Designing an antibody Fv against a plant SAM domain-containing protein

The target is a SAM domain-containing protein from land plants (Embryophyta).

Target sequence: MYTALTLKAESVDNFLQSLGLEKYAITFQAEEVDMAALVHMTDEDLKAIGIPMGPRKKIILALETRI

Starting heavy chain (HC) and light chain (LC), each numbered sequentially: VH: QVQLQQSGAELVRPGTSVKISCKASGYTFTDNIMGWVKQRPGHGLEWIGDILPKDGKTNYNEKFKGKATLTADTSSSTAYMQLSSLTSEDSAVYFCATRDDLEAYWGQGTTLTVSS VL: DIQMTQSSSSFSVSLGDRTTITCKASEDINYRLAWFQQKPGNAPRLLISGASVRLTGVPSRFSGSGSGKDYTLSITSLQTEDVATYYCQQTDSDPLTFGGGTKLEIK

This is the structural model for those sequences.
Amino acid sequence: MYTALTLKAESVDNFLQSLGLEKYAITFQAEEVDMAALVHMTDEDLKAIGIPMGPRKKIILALETRI
Amino acid sequence: QVQLQQSGAELVRPGTSVKISCKASGYTFTDNIMGWVKQRPGHGLEWIGDILPKDGKTNYNEKFKGKATLTADTSSSTAYMQLSSLTSEDSAVYFCATRDDLEAYWGQGTTLTVSS
Amino acid sequence: DIQMTQSSSSFSVSLGDRTTITCKASEDINYRLAWFQQKPGNAPRLLISGASVRLTGVPSRFSGSGSGKDYTLSITSLQTEDVATYYCQQTDSDPLTFGGGTKLEIK
């Protein structure tokens, strides 16, 4: 999967910050998720690590930016 | 707010070339991938390729390599698609499209008719 | 290339009913699927991304589901404005590919 946001983000922290989701950074750090892993996460994966529905939608939409 | 304004309809002869423009406004043109889609009756939607305007990097559907050339002019916030060696198979509506993390935006479409 | 098959090209449904539109990929696309709505004379409209995530402004009567190769778009409480052609698209690998479309009509 290839998107403009995943090209620009150097880290999960930077990616989350660009979405206003920096409060969830510790959750991704605890799961040892880097950008290579993040781009493959589904809505179910995000739910499984405890990300609430609103932030999950923001993340998924930011990862899927090609048409 | 966000607008993709495409150039007007084209009626052209086989064997010629055409350049379709897509002028963007209301968002950061350089940082968002611009995709191009072909639509013909009976053939549905076909992805032609995309371009990142910031560095001009393109990805093409193999079917359209040699047919389509995608470029972007960051100073005018305009993406272009040139179609070469036109045949009747190229008669279609062509769309530019982009999306961010909130919404998708489409041009209005450009109808190309290739007629002998 | 990943082939996307929408097995029904069209069908008619009564107002207020529920309907589903199916989309099958030739290989596992891992939820990387979008649904588009297109009305005559208009550009397509992105409804759902990531198999199940509705974009802003998309009514809740639209929902997406599925996994692996098999995905569905569900429309409940069908309204007259839902008359359109619906396309799936896989975004897992290049070239990005669309299904052939499913035209939805009201009886």
């Amino acid at each position: 999967m290839y998107t403009a946001l995943t090209l620009k983000a150097e880290s999960v922290d930077n990616f989350l910050q660009s979405l206003g989701l920096e409060k969830y950074a510790i959750t991704f750090q605890a799961e040892e998720v880097d950008m290579a892993a993040l781009v493959h996460m589904t809505d179910e994966d995000l739910k499984a690590i405890g990300i609430p529905m609103g932030p999950r939608k923001k993340i998924i939409l930011a990862l899927e930016t090609r048409i | 707010q966000v607008q993709l304004q495409q150039s007007g309809a084209e009626l052209v002869r086989p064997g010629t070339s055409v350049k379709i423009s897509c002028k963007a406004s209301g968002y950061t043109f350089t940082d968002n991938i611009m995709g191009w889609v072909k639509q013909r009756p009976g053939h549905g939607l076909e992805w032609i390729g995309d371009i990142l305007p910031k560095d001009g990097k393109t990805n093409y559907n193999e079917k359209f390599k040699g047919k389509a050339t995608l470029t972007a002019d960051t100073s005018s916030s305009t993406a272009y698609m040139q179609l070469s060696s036109l045949t009747s198979e190229d008669s279609a509506v062509y769309f530019c499209a982009t999306r961010d993390d909130l919404e998708a935006y489409w041009g209005q479409g450009t109808t190309l008719t290739v007629s002998s | 290339d990943i082939q996307m098959t929408q097995s029904s090209s069209s069908f008619s449904v009564s107002l207020g009913d529920r309907t589903t539109i199916t989309c099958k990929a030739s290989e596992d696309i891992n939820y990387r699927l979008a649904w588009f709505q297109q009305k005559p004379g208009n550009a397509p409209r992105l409804l759902i991304s990531g198999a199940s995530v509705r974009l802003t402004g998309v009514p809740s009567r639209f929902s997406g589901s599925g996994s692996g190769k098999d995905y569905t778009l569900s429309i409940t409480s069908l309204q007259t404005e839902d008359v359109a052609t619906y396309y799936c698209q896989q975004t897992d690998s290049d070239p990005l590919t669309f299904g052939g479309g499913t035209k939805l009509e009201i009886k």

All structures and binding effects described here are computed predictions, and none is an experimental measurement.

The first design changes the starting template by LC Gln89→Ala, in CDR-L3, where the glutamine only grazes target Ile67. The modelled interaction gets weaker, and the binder can no longer be placed with confidence. So faint a contact hardly explains this; the glutamine may help support the surrounding loops.

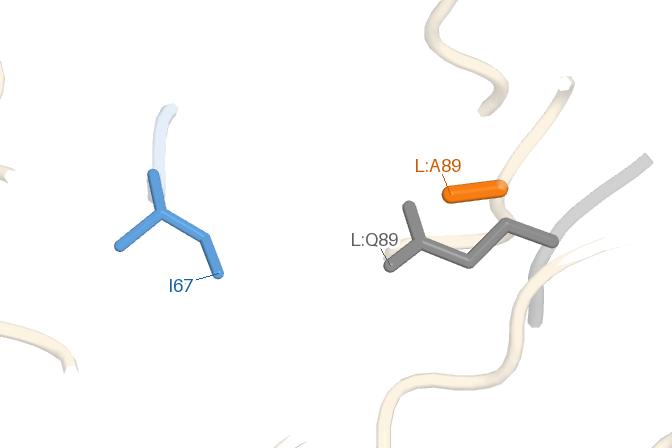
LC Gln89→Ala near target Ile67, with the old side chain gray, the new one orange and the target's residues blue. These views use one predicted model apiece and draw its polar contacts as dashes; the discussion ignores those that don't recur across predictions.

The next design combines LC Tyr31→Glu/Ser49→Pro. Tyr31, in CDR-L1, rests against target Thr42 and hydrogen-bonds to Glu44, while framework Ser49 brushes target Leu61 and Glu64. The modelled interaction is about the same, and the template stays. The glutamate keeps the Thr42 contact without the hydrogen bond, which suggests that bond is dispensable, and the proline remains as marginal as the serine.

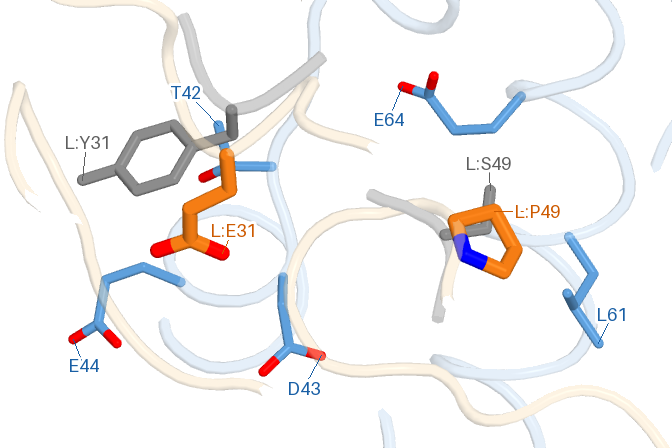
LC Tyr31→Glu/Ser49→Pro with target Thr42, Glu44, Leu61 and Glu64.

HC Arg99→Glu alters a CDR-H3 residue that hydrogen-bonds to the backbone of target Glu64 and lies along Glu64, Thr65 and Ile67. The result is a weaker modelled interaction, with no reliable placement of the binder. Glutamate cannot donate that hydrogen bond and would bring negative charge toward an acidic residue, both plausible costs.

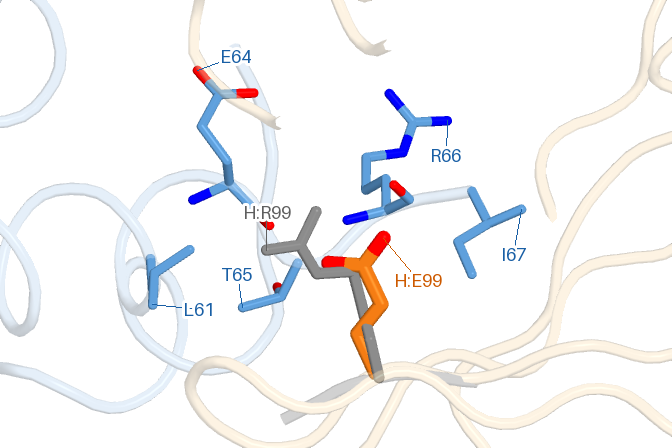
HC Arg99→Glu laid onto the template's pose, with target Glu64, Thr65 and Ile67.

In LC Arg32→Tyr/Gln89→Val, the arginine being replaced sits in CDR-L1, hydrogen-bonding to the backbone of target Val39 and leaning on His40. Gln89 has only its light contact with target Ile67. The modelled interaction weakens, and the binding arrangement becomes uncertain. Either change could be responsible, since replacing Gln89 alone has already proved costly.

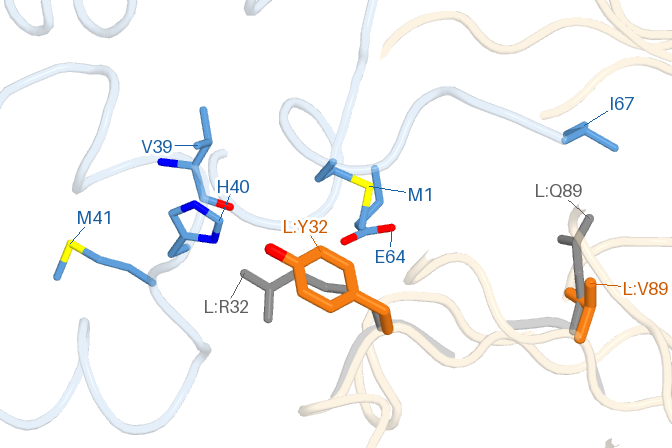
LC Arg32→Tyr/Gln89→Val laid onto the template's pose, with target Val39, His40 and Ile67.

HC Leu102→Gln concerns a CDR-H3 residue with no steady hold on the target. The modelled interaction gets stronger, and this design becomes the template. The glutamine makes no lasting contact here either, so contacts do not explain the gain. A polar side chain may simply suit the loop better.

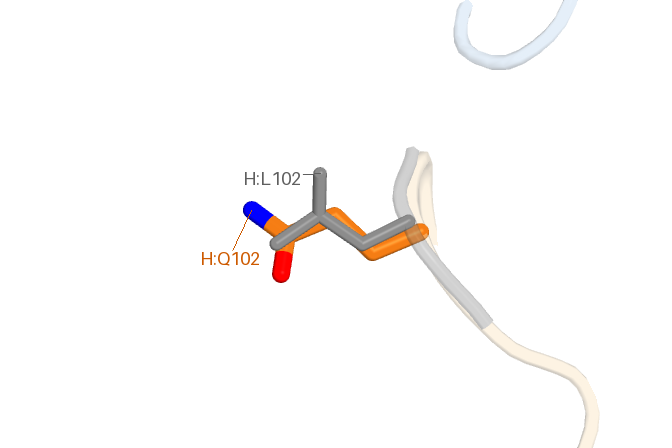
HC Leu102→Gln, with no target residue close enough to be drawn.

LC Ser49→Thr replaces the framework serine, which in this template skims target Ile60, Leu61 and Glu64. Little changes in the modelled interaction, and the serine is kept. Threonine settles against target Glu64, HC Arg99 gains a hydrogen bond to the Leu61 backbone, and LC Arg54 no longer crowds the like charge of target Lys57. These adjustments look favorable but bring no clear benefit.

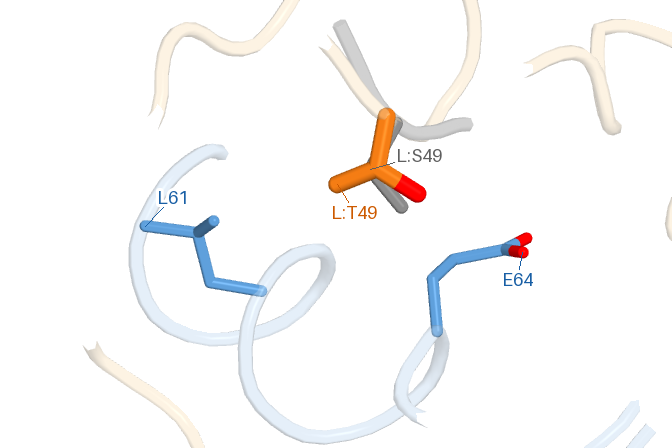
LC Ser49→Thr with target Leu61 and Glu64.

The following design pairs HC Asp101→Lys with LC Val53→Phe. Asp101, in CDR-H3, touches target Ala62, and Val53, in CDR-L2, nestles among Lys57, Ile60 and Leu61 on a target helix. The modelled interaction is weaker. The binder shifts: the lysine forms a salt bridge with target Glu10 and meets Phe15, while the phenylalanine retains only Leu61. Other contacts form, but CDR-L1 loses its hold on target Val39 and Thr42. The new salt bridge apparently cannot repay the disruption, which could come from either change.

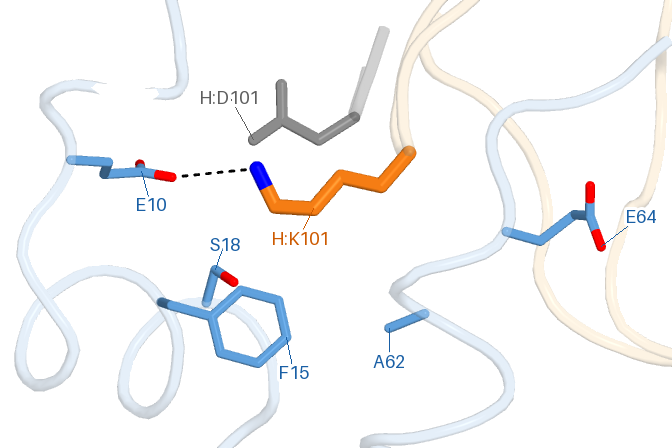
HC Asp101→Lys, with the old binder laid onto the new pose, near target Glu10, Phe15 and Ala62.

LC Val53→Asp changes the same valine alone, in its seat among target Lys57, Ile60 and Leu61. This weakens the modelled interaction and leaves the binder's position unresolved. Although a lysine is nearby, the patch is largely hydrophobic, and stripping water from a carboxylate there probably costs more than any charge pairing returns.

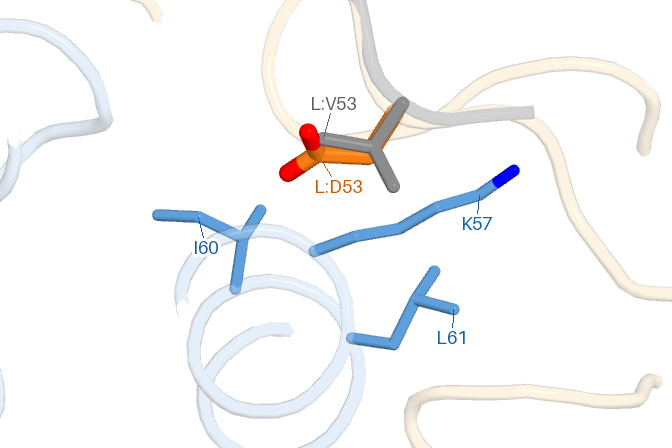
LC Val53→Asp laid onto the template's pose, with target Lys57, Ile60 and Leu61.

Next comes HC Asp31→Gln/Asn59→Val. Asp31, in CDR-H1, forms a salt bridge with target Lys8, and Asn59, in CDR-H2, touches target Met1. The modelled interaction holds roughly level, so the template is unchanged. The glutamine lets go of the target, the valine meets Leu5, and HC Trp47 loses its hydrogen bond to the target Ile67 backbone. The lost contacts may be minor, or the new hydrophobic one may offset them.

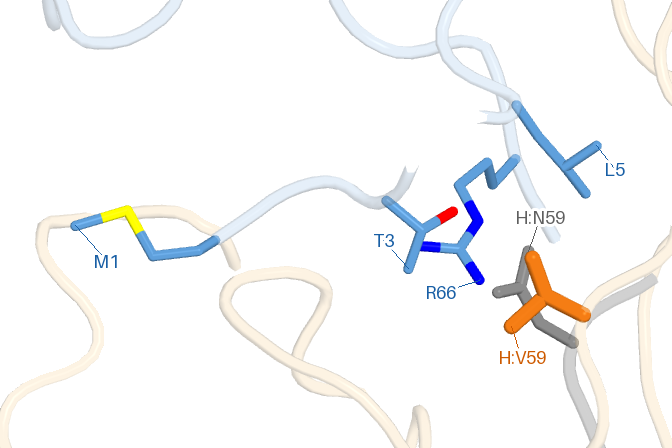
HC Asn59→Val with target Met1 and Leu5.

LC Tyr31→His/Arg32→Lys changes neighbors in CDR-L1. In the template, Tyr31 lies against target Thr42 and Glu44, and Arg32 rests on His40 and hydrogen-bonds to the backbone of Val39 and His40. A stronger modelled interaction results, and both changes enter the template. Histidine keeps the Thr42 contact, while lysine keeps the Val39 bond and adds a salt bridge to target Glu64. That charge pair is a plausible reason, though the changes are not tested separately.

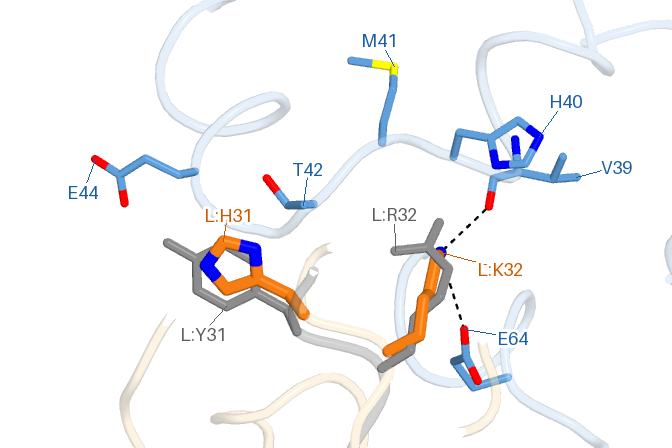
LC Tyr31→His/Arg32→Lys with target Val39, His40, Thr42, Glu44 and Glu64.

HC Asn32→Arg/Ala97→Gly replaces a CDR-H1 asparagine that grazes target Ala4 and a CDR-H3 alanine that sits against target Ile67. The modelled interaction is essentially unchanged, and neither change is kept. The arginine finds no steady partner, the glycine scarcely reaches Ile67, and HC Trp47 and Arg99 lose their contacts with it too. The contacts do not explain why this loosening costs so little.

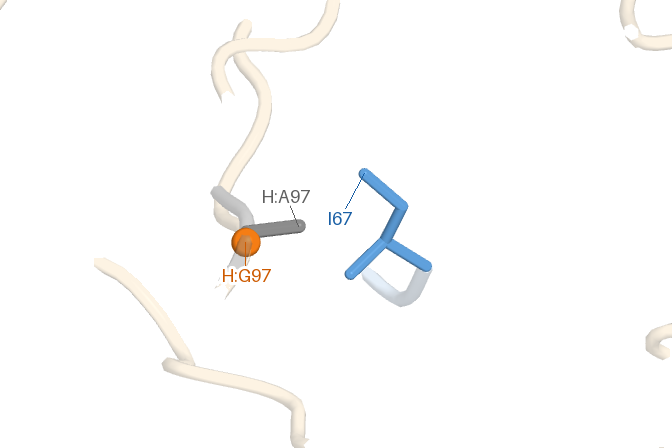
HC Ala97→Gly with target Ile67.

Another design joins HC Arg99→Ala with LC Ser52→Val. Arg99 still runs along target Glu64, Thr65 and Ile67 and bonds to the Glu64 backbone, whereas Ser52, in CDR-L2, only brushes target Asp43. The modelled interaction gets much weaker, and no dependable complex emerges. Losing the arginine is the likelier cause, given the earlier glutamate result, but the valine may contribute.

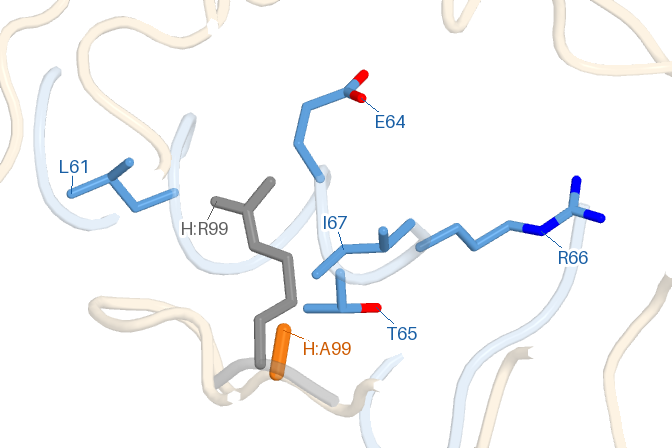
HC Arg99→Ala laid onto the template's pose, with target Glu64, Thr65 and Ile67.

Now consider HC Leu52→Asp with LC Asp92→Tyr. Leu52, in CDR-H2, touches target Tyr2 and Ala4, while Asp92, in CDR-L3, has no stable partner. The modelled interaction strengthens, and the pair is carried forward. The new aspartate forms a salt bridge with target Lys8. The tyrosine lies against target Met1 and Tyr2 and hydrogen-bonds to the Tyr2 backbone, and its own backbone pairs with those of Thr3 and Ala4. HC Lys57 and Asn59 release target Tyr2, so the light chain seems to take over the target's N-terminal segment. Either change, or both, may supply the gain.

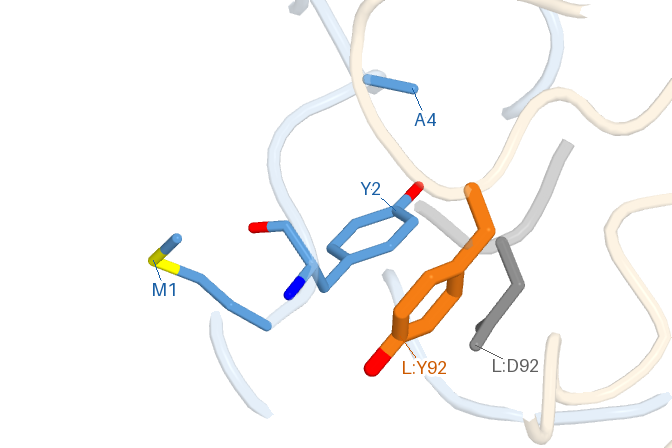
LC Asp92→Tyr with target Met1, Tyr2 and Ala4.

HC Arg99→Phe replaces the arginine that now spans target Glu64 through Ile67 and bonds to the Glu64 backbone. The modelled interaction is far weaker, with no trustworthy placement of the binder. Bulk alone is apparently insufficient. Glutamate, alanine and phenylalanine all lack arginine's flexible reach, positive charge and hydrogen-bond donors, and this site probably needs some combination of them.

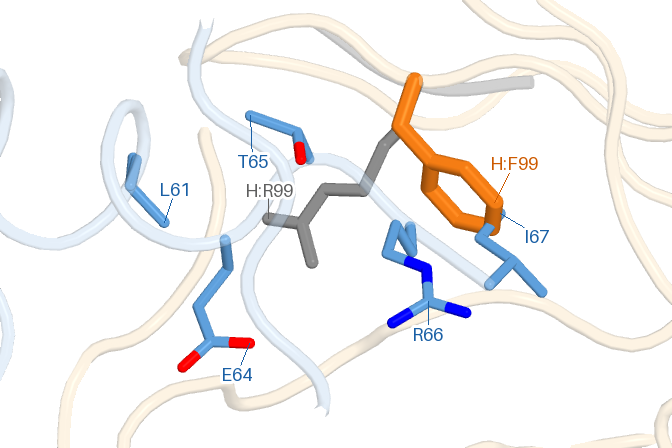
HC Arg99→Phe laid onto the template's pose, with target Glu64, Thr65, Arg66 and Ile67.

LC Tyr92→Arg changes the residue that holds target Met1 through Ala4 by packing and hydrogen bonds. Here the modelled interaction gets weaker. The arginine merely grazes target His40, and even the backbone pairing disappears. This suggests that the ring helps position the target's N-terminal segment so that those backbone bonds can form.

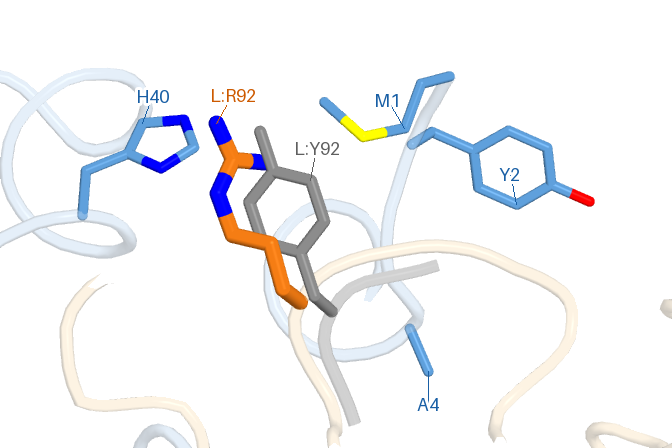
LC Tyr92→Arg with target Met1, Tyr2, Ala4 and His40.

HC Asp100→Tyr alters a CDR-H3 residue that makes no persistent contact with the target. The modelled interaction gets stronger, making this the new template. The tyrosine also stays clear of the target, but its neighbors rearrange. HC Arg99 moves its hydrogen bond from the backbone of target Glu64 to that of Leu61, HC Gln102 comes to rest on Leu61, and HC Asp101 leaves Leu61 and Ala62. The benefit is probably indirect, through the loop's shape or its reduced negative charge.

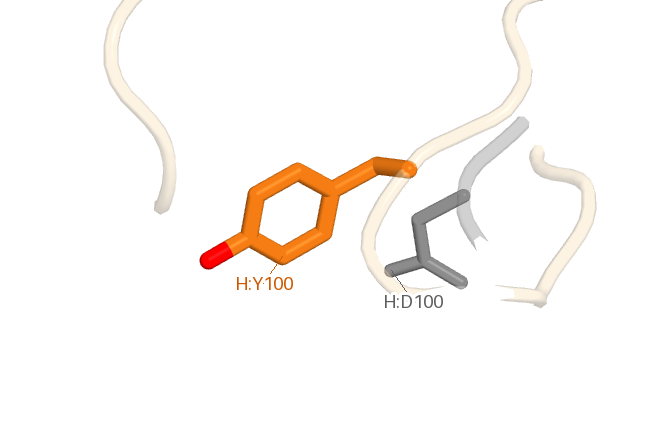
HC Asp100→Tyr, with no target residue near enough to be drawn.

LC Leu96→Tyr replaces a CDR-L3 leucine lying against target Arg66 and Ile67. A weaker modelled interaction follows. The tyrosine touches and hydrogen-bonds to Arg66 but gives up Ile67. HC Ile33 also reaches target Arg66, and LC Lys32 regains a salt bridge with Glu64, yet both LC Lys32 and Tyr92 lose target Tyr2. The larger ring seems to gain polar contacts at the expense of the fit at both ends of the target chain.

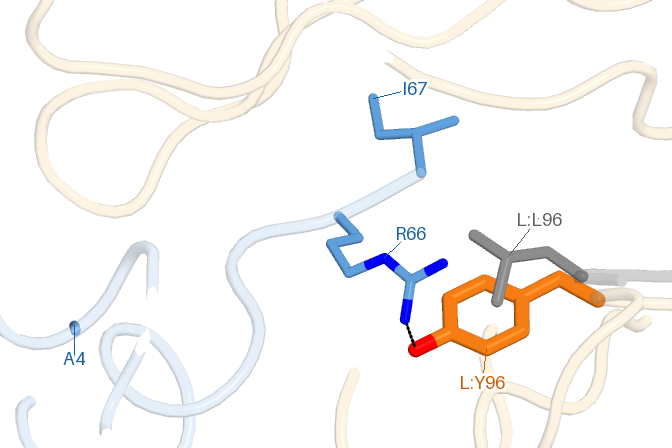
LC Leu96→Tyr with target Ala4, Arg66 and Ile67.

LC Ser52→Thr changes the CDR-L2 serine at the fringe of target Asp43. The modelled interaction stays about the same, and the serine remains. Threonine makes the same faint contact, so its extra methyl group appears to matter little.

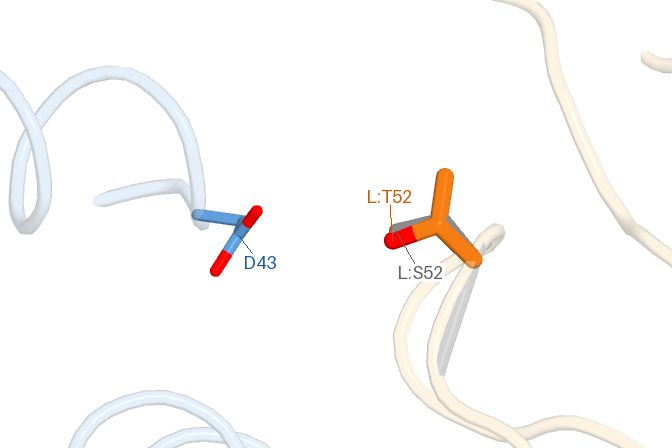
LC Ser52→Thr with target Asp43.

The best design is therefore the template carrying HC Leu52→Asp/Asp100→Tyr/Leu102→Gln and LC Tyr31→His/Arg32→Lys/Asp92→Tyr. Its modelled interaction is far stronger than that of the starting antibody, and its interface is predicted with confidence.

Final sequences: VH: QVQLQQSGAELVRPGTSVKISCKASGYTFTDNIMGWVKQRPGHGLEWIGDIDPKDGKTNYNEKFKGKATLTADTSSSTAYMQLSSLTSEDSAVYFCATRYDQEAYWGQGTTLTVSS VL: DIQMTQSSSSFSVSLGDRTTITCKASEDINHKLAWFQQKPGNAPRLLISGASVRLTGVPSRFSGSGSGKDYTLSITSLQTEDVATYYCQQTYSDPLTFGGGTKLEIK

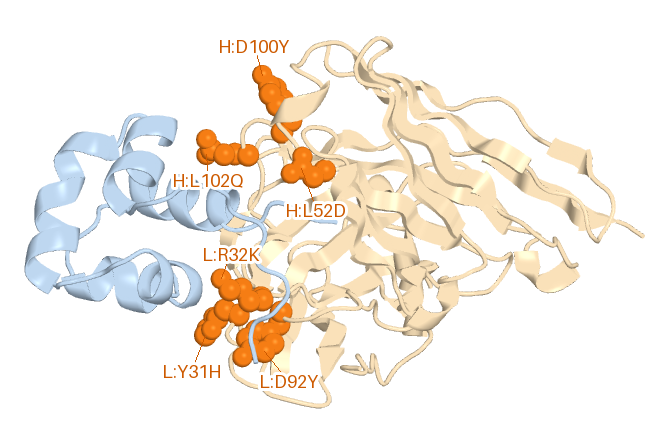
The whole final complex, with the target pale blue, the binder pale orange and the side chains that differ from the start as orange spheres.

The predictions favor a binder that holds both ends of this target sequence. At the C-terminal end, they favor arginine at HC 99, lying along target Glu64, Thr65 and Ile67 and donating a hydrogen bond to the backbone. LC Leu96 supplies a compact hydrophobic surface for target Arg66 and Ile67. Around it, HC Trp47 bonds to the Ile67 backbone, and HC Asp50 and LC Asp94 pair with Arg66, although these residues are never varied. At the N-terminal end, the predictions favor tyrosine at LC 92 against target Met1 through Ala4, accompanied by aspartate at HC 52 facing Lys8.

Elsewhere, the helical patch of target Lys57, Ile60 and Leu61 appears to suit a small hydrophobic residue such as LC Val53. Lysine at LC 32, adopted together with histidine at LC 31, provides a donor for the target Val39 backbone. In CDR-H3, HC Tyr100 and Gln102 are favored, probably in part for their effect on the loop itself, while LC 49 and LC 52 accept threonine with little consequence.

The predictions argue against replacing HC Arg99 or LC Gln89, and against aspartate at LC 53, arginine at LC 92 or tyrosine at LC 96. They also disfavor gaining a salt bridge or hydrogen bond at the price of established contacts elsewhere.